The surface this nanobody covers is a helical patch on ORF19 from Nitrosopumilaceae spindle-shaped virus, where methionine, leucine and aromatic side chains lie among acidic and basic ones. All the structures and binding effects described here were computed, and none was measured.

Target sequence: MAKRGLDIMSLIVHLLNQISQYEVGNIDKLPTVKEYKKLFNSLDFDEIDNFLRGCESHISSVQKTEHLVESQKKDICHNVLVLYKMAKPIATKKMKSRLMGDLKQ

Starting nanobody (VHH): EVQLVESGGGLVQAGGSLRLFCAASGFPSAIYASAWLRQAPGKRREWVALIFISGSTSYADSVKDRFTISRDNAKNTVSLQMNSLKPEDTAIYFCARILPSGSNLWGQGTQVTVSS

Computed backbone of the complex, before any changes:
């Protein structure tokens, strides 16, 4: 794969920032579920796998951050899980399609 | 050359349990995911369960809440715990690994037969 300059952790942080900005009223809408699915479908195997791993790593990192209060940790982790739950079925479908391609060979 | 070998298959009565294992015959390699698939007589091979490198799991609807995929990184094995088995679970079960290189590894399969 040609590298697209896409840093998966930067993508995660960007999506989380959008959610945070919406929650505080700085923007008035989020991407639709369809728009999120389009984004996740555009990721290749490495990118979507790294997205899932990045989400789990970010949850772990947030839970260890001493200067965040528990309500902040809960909110951030919840938002990470929303992204994760949207991405995981798409990652599963990509892996299944890879295996089904082998069965045709 | 790395090969996958399934074990733990056999004959079991409906409602029973079996645990399948999938071991690599060579040195561990990087993977994206490991999977179990099954093929019933006269049917196409179908996906059963998947475990990502992250540890996240996904299951086919027909086995959800009855089957559990897990891995043991120290032993380079993946297992499938099958509980509350039904006659429709009768199949040859195959393990697979999805590799970063663009190829997949497949096992030879192990027979599971669930009697009424």
């Amino acid at each position: 794969m040609a590298k697209r300059g896409l840093d998966i952790m930067s993508l995660i942080v960007h999506l989380l920032n959008q959610i945070s900005q919406y929650e505080v009223g700085n923007i008035d809408k989020l991407p639709t579920v369809k728009e999120y699915k389009k984004l996740f479908n555009s990721l290749d195997f490495d990118e979507i796998d790294n997205f899932l791993r990045g989400c789990e790593s970010h949850i772990s990192s947030v839970q260890k951050t001493e200067h965040l209060v528990e309500s902040q940790k809960k909110d951030i982790c919840h938002n990470v899980l929303v992204l994760y739950k949207m991405a995981k079925p798409i990652a599963t479908k990509k892996m299944k399609s890879r295996l089904m391609g082998d069965l045709k060979q | 050359e790395v090969q996958l070998v399934e074990s733990g298959g056999g004959l079991v009565q409906a409602g029973g349990s079996l645990r399948l294992f999938c071991a690599a015959s060579g040195f561990p390699s990087a993977i994206y995911a490991s999977a179990w698939l099954r093929q019933a007589p006269g049917k196409r091979r179908e996906w059963v369960a998947l475990i990502f490198i992250s540890g996240s799991t996904s299951y086919a609807d027909s086995v959800k809440d009855r089957f559990t995929i897990s891995r043991d990184n120290a032993k380079n094995t993946v297992s499938l715990q099958m509980n509350s088995l039904k006659p429709e679970d009768t199949a040859i079960y195959f393990c697979a690994r999805i590799l970063p290189s663009g190829s997949n590894l497949w096992g030879q399969g192990t027979q599971v037969t669930v009697s009424s």

Residues are numbered sequentially along each chain, so the nanobody's numbers follow no antibody scheme. Each variant was made from the best design up to that point, which I'll call the working design, and compared with it. At first that was the starting nanobody, which could not be placed reliably on the target.

The F52V/S58N/N104W variant was predicted to bind less tightly than the working design. It traded an aromatic ring in CDR2 for a small branched side chain, turned a CDR2 serine into an amide, and put a bulky indole in CDR3. Neither design had a trustworthy pose, so contacts could not explain the loss.

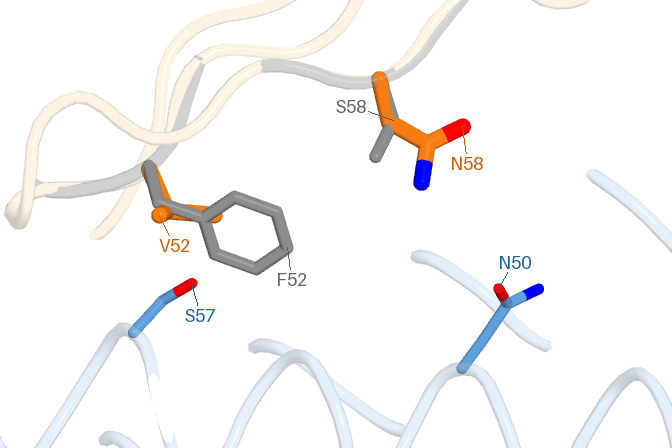
F52V and S58N near target Asn50 and Ser57, with the old binder laid onto the new pose, old side chains in gray, new ones in orange and target residues in blue. Only one of the repeated predictions is pictured each time, with dashes for its possible hydrogen bonds; the text follows the consensus of the predictions, so the two can differ.

F52W/S103G showed poorer modelled binding. Here the binder's ring at position 52 grew larger, while CDR3 lost a hydroxyl and gained backbone freedom. The placement remained uncertain, and either substitution could have been responsible.

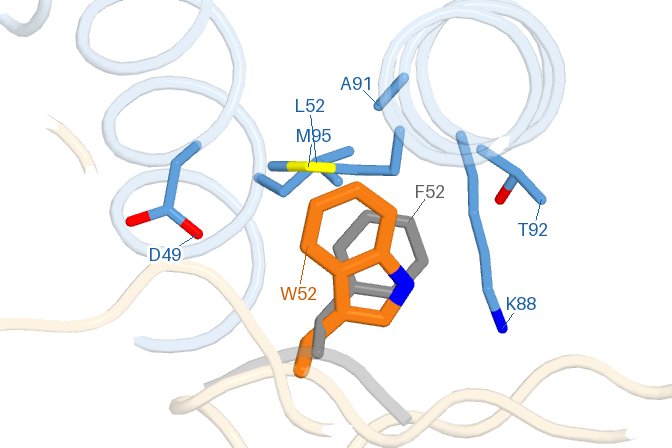
F52W with target Asp49, Leu52, Lys88, Ala91, Thr92 and Met95.

N104Y in CDR3 was expected to lower affinity for the target. As a lone substitution, it suggested that the binder's small amide suited this position better than a large aromatic ring, though there was no dependable structure to show why.

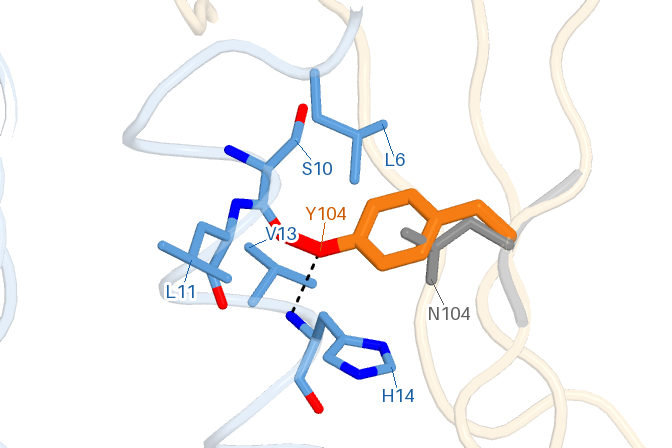
N104Y near target Leu6, Ser10, Leu11, Val13 and His14, with the old binder superimposed on the new pose.

For L50I/S54W, the computed change in binding was a decrease. Both sit in CDR2, where the first moved a side-chain branch closer to the backbone and the second replaced a small hydroxyl with the largest ring system available. The added hydrophobic surface did not give the nanobody a defined place to dock.

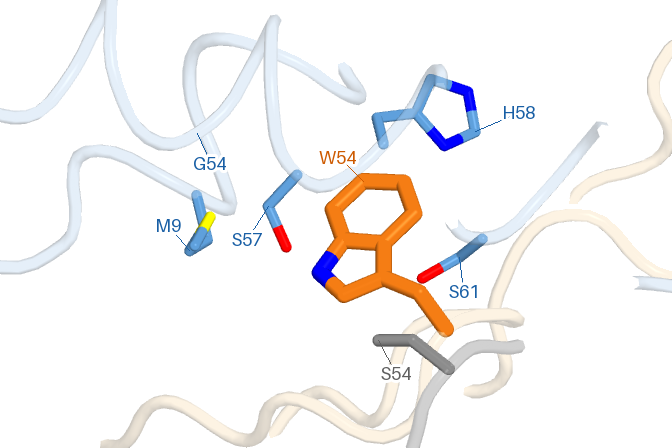
S54W near target Met9, Gly54, Ser57, His58 and Ser61, with the old binder laid onto the new pose.

The Y32H variant was predicted to bind about as tightly as the working design. Exchanging a phenol for a smaller imidazole in CDR1 left the pose unresolved, so it said little about what this residue might touch. The binder kept Tyr32.

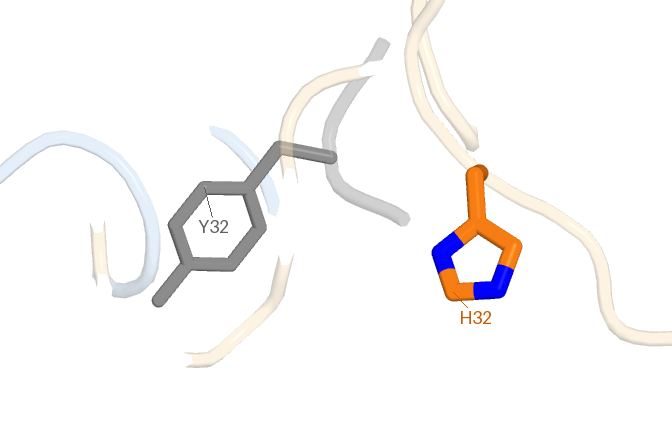
Y32H, with the old binder superimposed on the new pose and no target residue close enough to draw.

S54N/S58Q/L99Y showed weaker predicted binding. Two CDR2 serines became larger amides, and a CDR3 leucine became aromatic. Again there were no credible contacts to interpret.

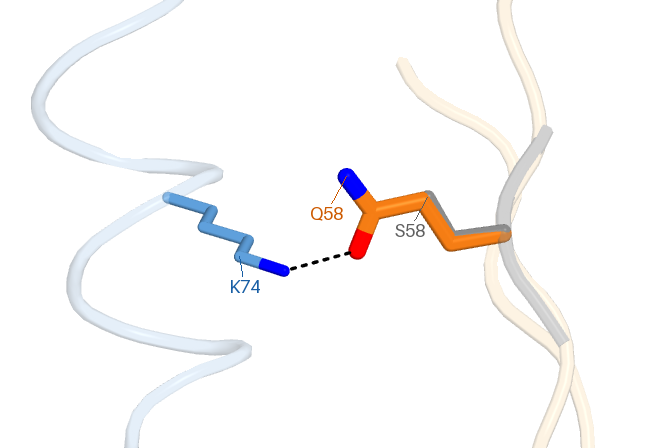
S58Q near target Lys74, with the old binder laid onto the new pose.

F52L/S54D was expected to reduce affinity. Leucine kept binder position 52 hydrophobic but gave up the flat ring, and aspartate added a negative charge nearby in CDR2. With the docking still uncertain, the cause stayed open, and the starting sequence remained the working design.

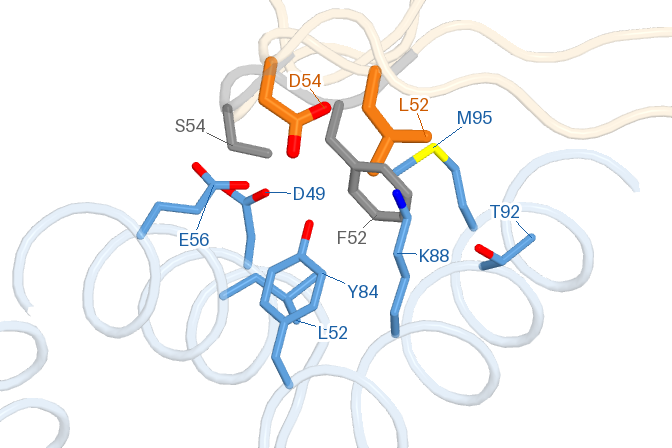
F52L and S54D with target Asp49, Leu52, Glu56, Tyr84, Lys88, Thr92 and Met95.

For I53Q/I98L, computed binding increased, and this variant became the working design. The nanobody now had a well-defined pose. Its Leu98, in CDR3, rested against target Met95, Arg98 and Leu99, while its Gln53, in CDR2, only grazed target Asp49 and Arg53.

Leucine branches farther from the backbone than isoleucine, which may have let it fit better against the methionine, the leucine and the aliphatic stem of the arginine. Glutamine is also a more natural neighbour for charged residues than isoleucine is. Both explanations are plausible, but the substitutions came together and neither can take the credit alone.

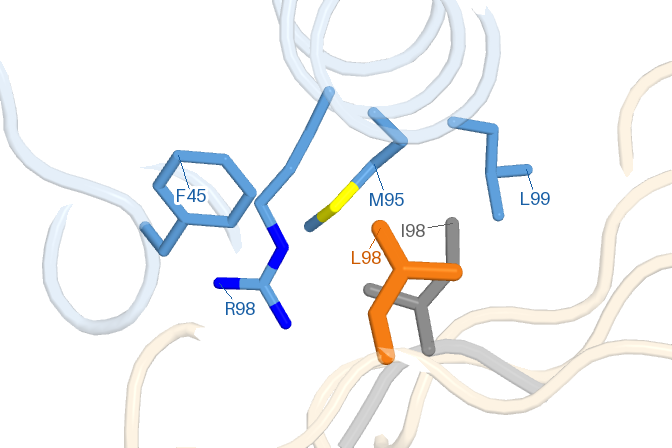
I98L with target Phe45, Met95, Arg98 and Leu99.

The complex with the G102Q variant was modelled as about as tight as that of the working design. Gly102 in the binder's CDR3 had only brushed target Arg98, and glutamine did no more. There was apparently room for a side chain but little for it to gain, so the glycine stayed.

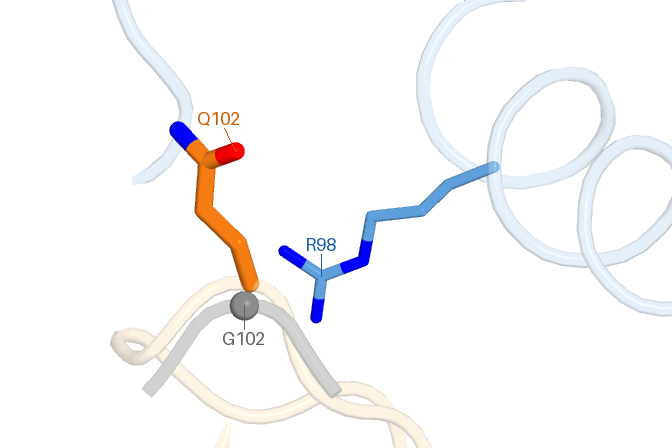
G102Q beside target Arg98.

L98M/S103I/N104S showed much poorer predicted binding, and the pose became unreliable. All three CDR3 positions had been in contact with the target. Besides the packing of Leu98, binder Ser103 had made a backbone hydrogen bond to target Arg98. Binder Asn104 had hydrogen-bonded to target Arg98 and Asp102 and lain against target Leu99 and Asp102. Serine may be too short to reproduce those bonds, though this variant could not separate that from the other two changes.

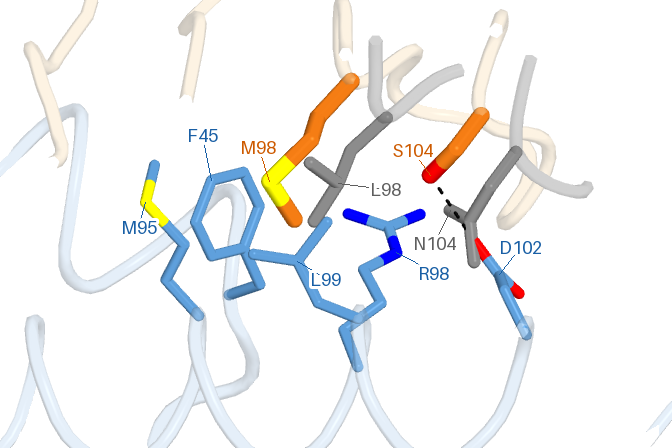
L98M and N104S with target Phe45, Met95, Arg98, Leu99 and Asp102.

S54D/S56G/L98M was expected to lower affinity sharply, and it too lost the defined pose. Binder Ser54 had hydrogen-bonded to target Asp49 through both backbone and side chain while leaning on target Arg53, so an aspartate there would probably have faced a like charge. Binder Ser56 had hydrogen-bonded to target Tyr84, using a hydroxyl that glycine lacks. These CDR2 changes came on top of replacing the packed leucine in CDR3.

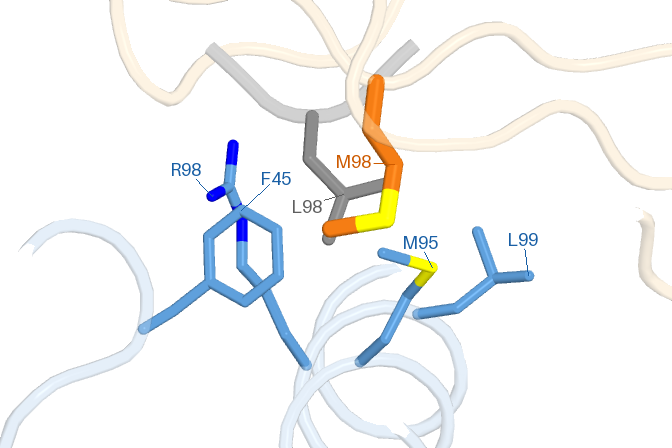
L98M with target Phe45, Met95, Arg98 and Leu99.

For L98M alone, the computed effect was a decrease in binding. Where the binder's leucine had sat against target Met95, Arg98 and Leu99, methionine left no convincing pose. Hydrophobicity alone therefore seemed insufficient, and the longer, more flexible chain may have filled the site less well. The loss was smaller than in the two preceding variants, suggesting that their other substitutions did additional harm.

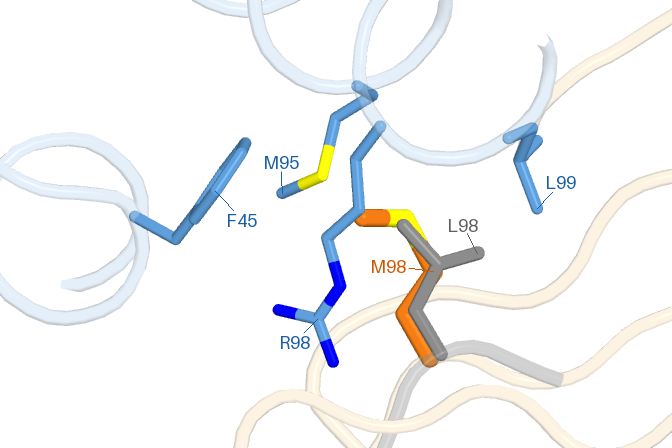
L98M on its own, among target Phe45, Met95, Arg98 and Leu99.

The S58E variant was predicted to bind far more tightly than the working design and was carried forward. Ser58 in the binder's CDR2 had touched target Thr92 and hydrogen-bonded to it. Glutamate gave up that bond but kept the packing, and it also reached target Lys88, lying against it and forming a salt bridge. Elsewhere, binder Gly102 gained a backbone hydrogen bond to target Arg98.

This gain belonged to a single substitution, most likely because glutamate had both the length and the charge to pair with the lysine. The neutral amides tried here earlier were not a clean comparison, since they came with other substitutions in a binder that had no settled pose.

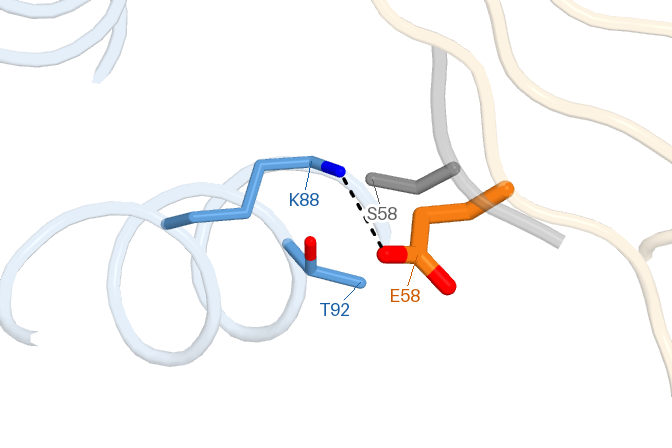
S58E with target Lys88 and Thr92.

L50P showed poorer modelled binding. Binder Leu50 had packed against target Met95 and Lys96, and proline retained only the methionine. New contacts from the binder's framework Trp47 to target Met95 and Leu99, and a hydrogen bond from binder Glu58 to target Thr92, did not compensate. Proline's shorter reach may have been the cost, as may its rigid backbone and missing amide hydrogen at the start of CDR2.

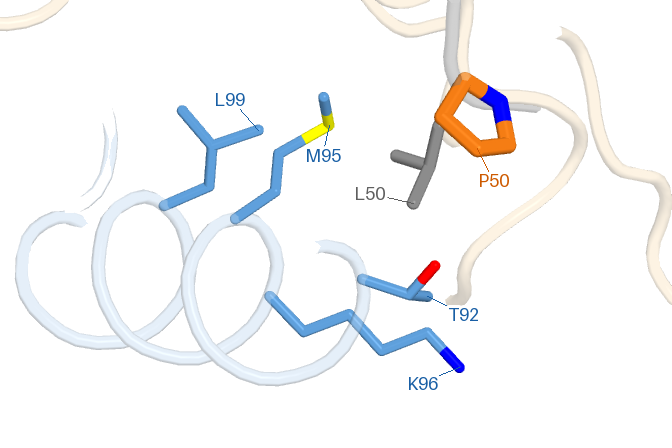
L50P with target Thr92, Met95, Lys96 and Leu99.

A33K/F52I/G102Y was expected to weaken affinity greatly, and the nanobody could no longer be placed with confidence. Ala33 in its CDR1 had been tucked against target Phe45 and Met95, an awkward spot for a long, charged lysine. Binder Phe52 had nestled among target Phe45, Leu52, Lys88, Ala91, Thr92 and Met95, a span that isoleucine would probably cover poorly. Tyrosine might also have disturbed the backbone bond from binder Gly102 to target Arg98. Any of these could have contributed.

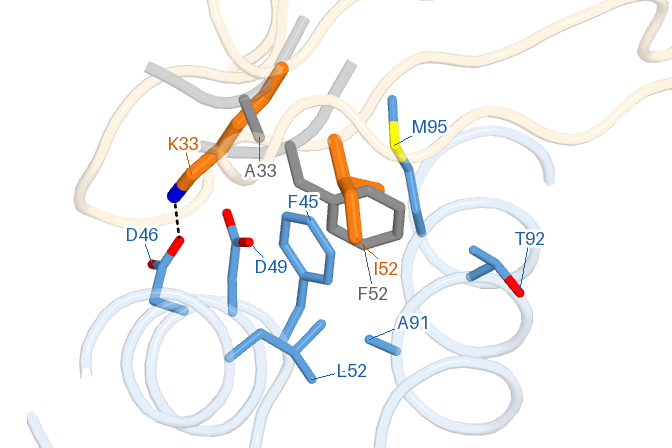
F52I and A33K with target Phe45, Asp46, Asp49, Leu52, Ala91, Thr92 and Met95.

For E58P/L98N, computed binding fell steeply, again with no dependable pose. Proline removed the carboxylate that had paired with target Lys88. Asparagine put a polar amide where the binder's leucine had been lying against target Phe45, Met95, Arg98 and Leu99. Both positions had already proved sensitive on their own, but their shares of this loss could not be separated.

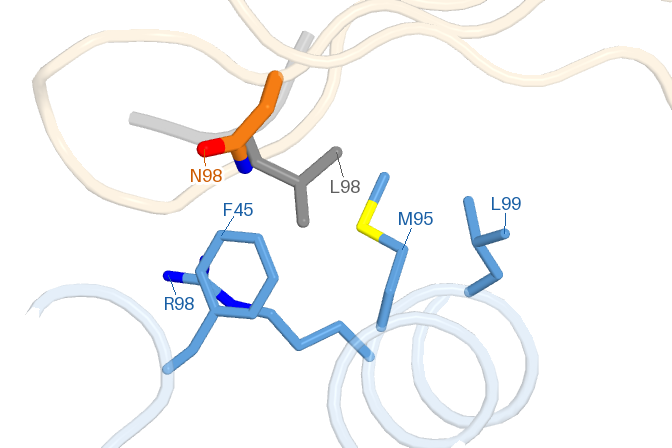
L98N with target Phe45, Met95, Arg98 and Leu99.

The P28T/A33S/S101G variant was predicted to form a much tighter complex and became the working design. Binder Ser33 kept alanine's packing against target Phe45 and Met95 and added a hydrogen bond to target Asp49. In CDR3, Ser101 had only skimmed target Met1, whereas Gly101 made a backbone hydrogen bond to target Asp46. Position 28 in CDR1 had no consistent target contact before or after.

The neighbours shifted too. Binder Gln53 gained hydrogen bonds to target Asp49 and Asn50, and target Arg53 now packed against binder Ile31 instead of binder Ser54. A small hydroxyl plausibly suited the boundary between hydrophobic and acidic surface, and glycine may have let CDR3 turn its backbone toward the aspartate. None of the three was tested alone, however, and an indirect effect of removing the proline remained possible.

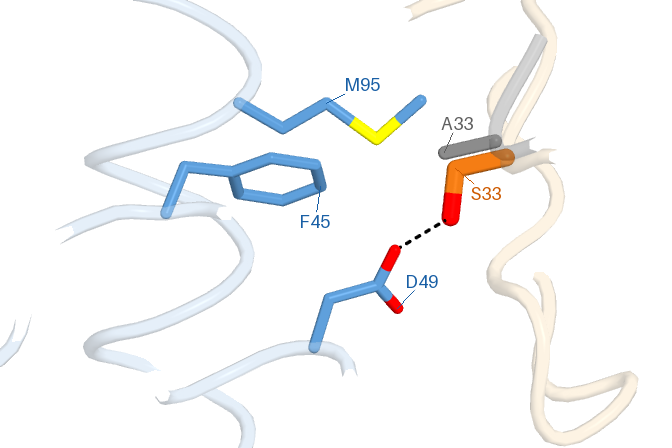
A33S with target Phe45, Asp49 and Met95.

L50Y/L98A/L99V showed far poorer predicted binding, although it kept a defined pose. Binder Tyr50 retained leucine's contacts with target Met95 and Lys96 and added Thr92, while binder Val99 preserved the backbone hydrogen bond to target Arg98. Binder Ala98 still touched target Phe45 and Met95 but no longer reached target Arg98 or Leu99.

Binder Asn104 picked up packing against target Leu99, but the binder's Ile31 lost target Arg53, its Phe52 lost target Lys88, and its Gly102 lost the bond to target Arg98. An underfilled site at position 98 would fit the earlier sensitivity there, though the bulky tyrosine could also have nudged the interface out of register.

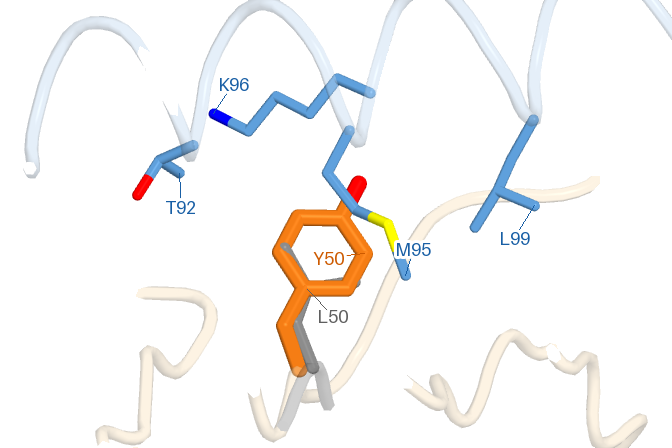
L50Y with target Thr92, Met95, Lys96 and Leu99.

The best design overall was P28T/A33S/I53Q/S58E/I98L/S101G, which had a confidently modelled interface and was predicted to bind far better than the starting nanobody.

Final sequence: EVQLVESGGGLVQAGGSLRLFCAASGFTSAIYSSAWLRQAPGKRREWVALIFQSGSTEYADSVKDRFTISRDNAKNTVSLQMNSLKPEDTAIYFCARLLPGGSNLWGQGTQVTVSS

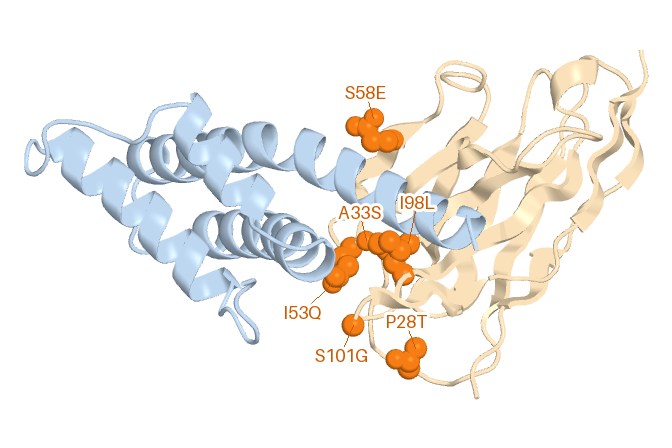
The whole final complex, with the target in pale blue, the binder in pale orange and the side chains that differ from the start as orange spheres.

Taken together, the predictions favored a binder that covers the hydrophobic centre around target Phe45, Met95 and Leu99 with closely fitting side chains. In the binder, that meant leucine at 98, leucine at 50 and the broadly packed ring of Phe52, although Phe52 was only ever changed alongside other residues. The framework extended the covered area, with binder Trp47 against target Lys96, binder Arg45 against target Leu103, and binder Trp106 against target Leu99, Asp102 and Leu103.

Around that centre, the predictions favored polar groups matched to the target's charges. The clearest case was binder Glu58 opposite target Lys88. The best model also had the binder's small Ser33 and its Gln53 amide bonding to target Asp49, its Ser54 and Ser56 hydroxyls to target Tyr84, and its Asn104 to target Arg98 and Asp102. Small residues at binder positions 101 to 103 offered their backbone to target Asp46 and Arg98.

The predictions argued most directly against methionine at binder position 98 and proline at 50, and against tyrosine at 104 in the starting sequence. With less certainty, because the substitutions came in groups, they also disfavored a tiny or polar residue at 98, a non-aromatic or larger one at 52, a long charged one at 33, an acid at 54 and proline in place of the glutamate at 58.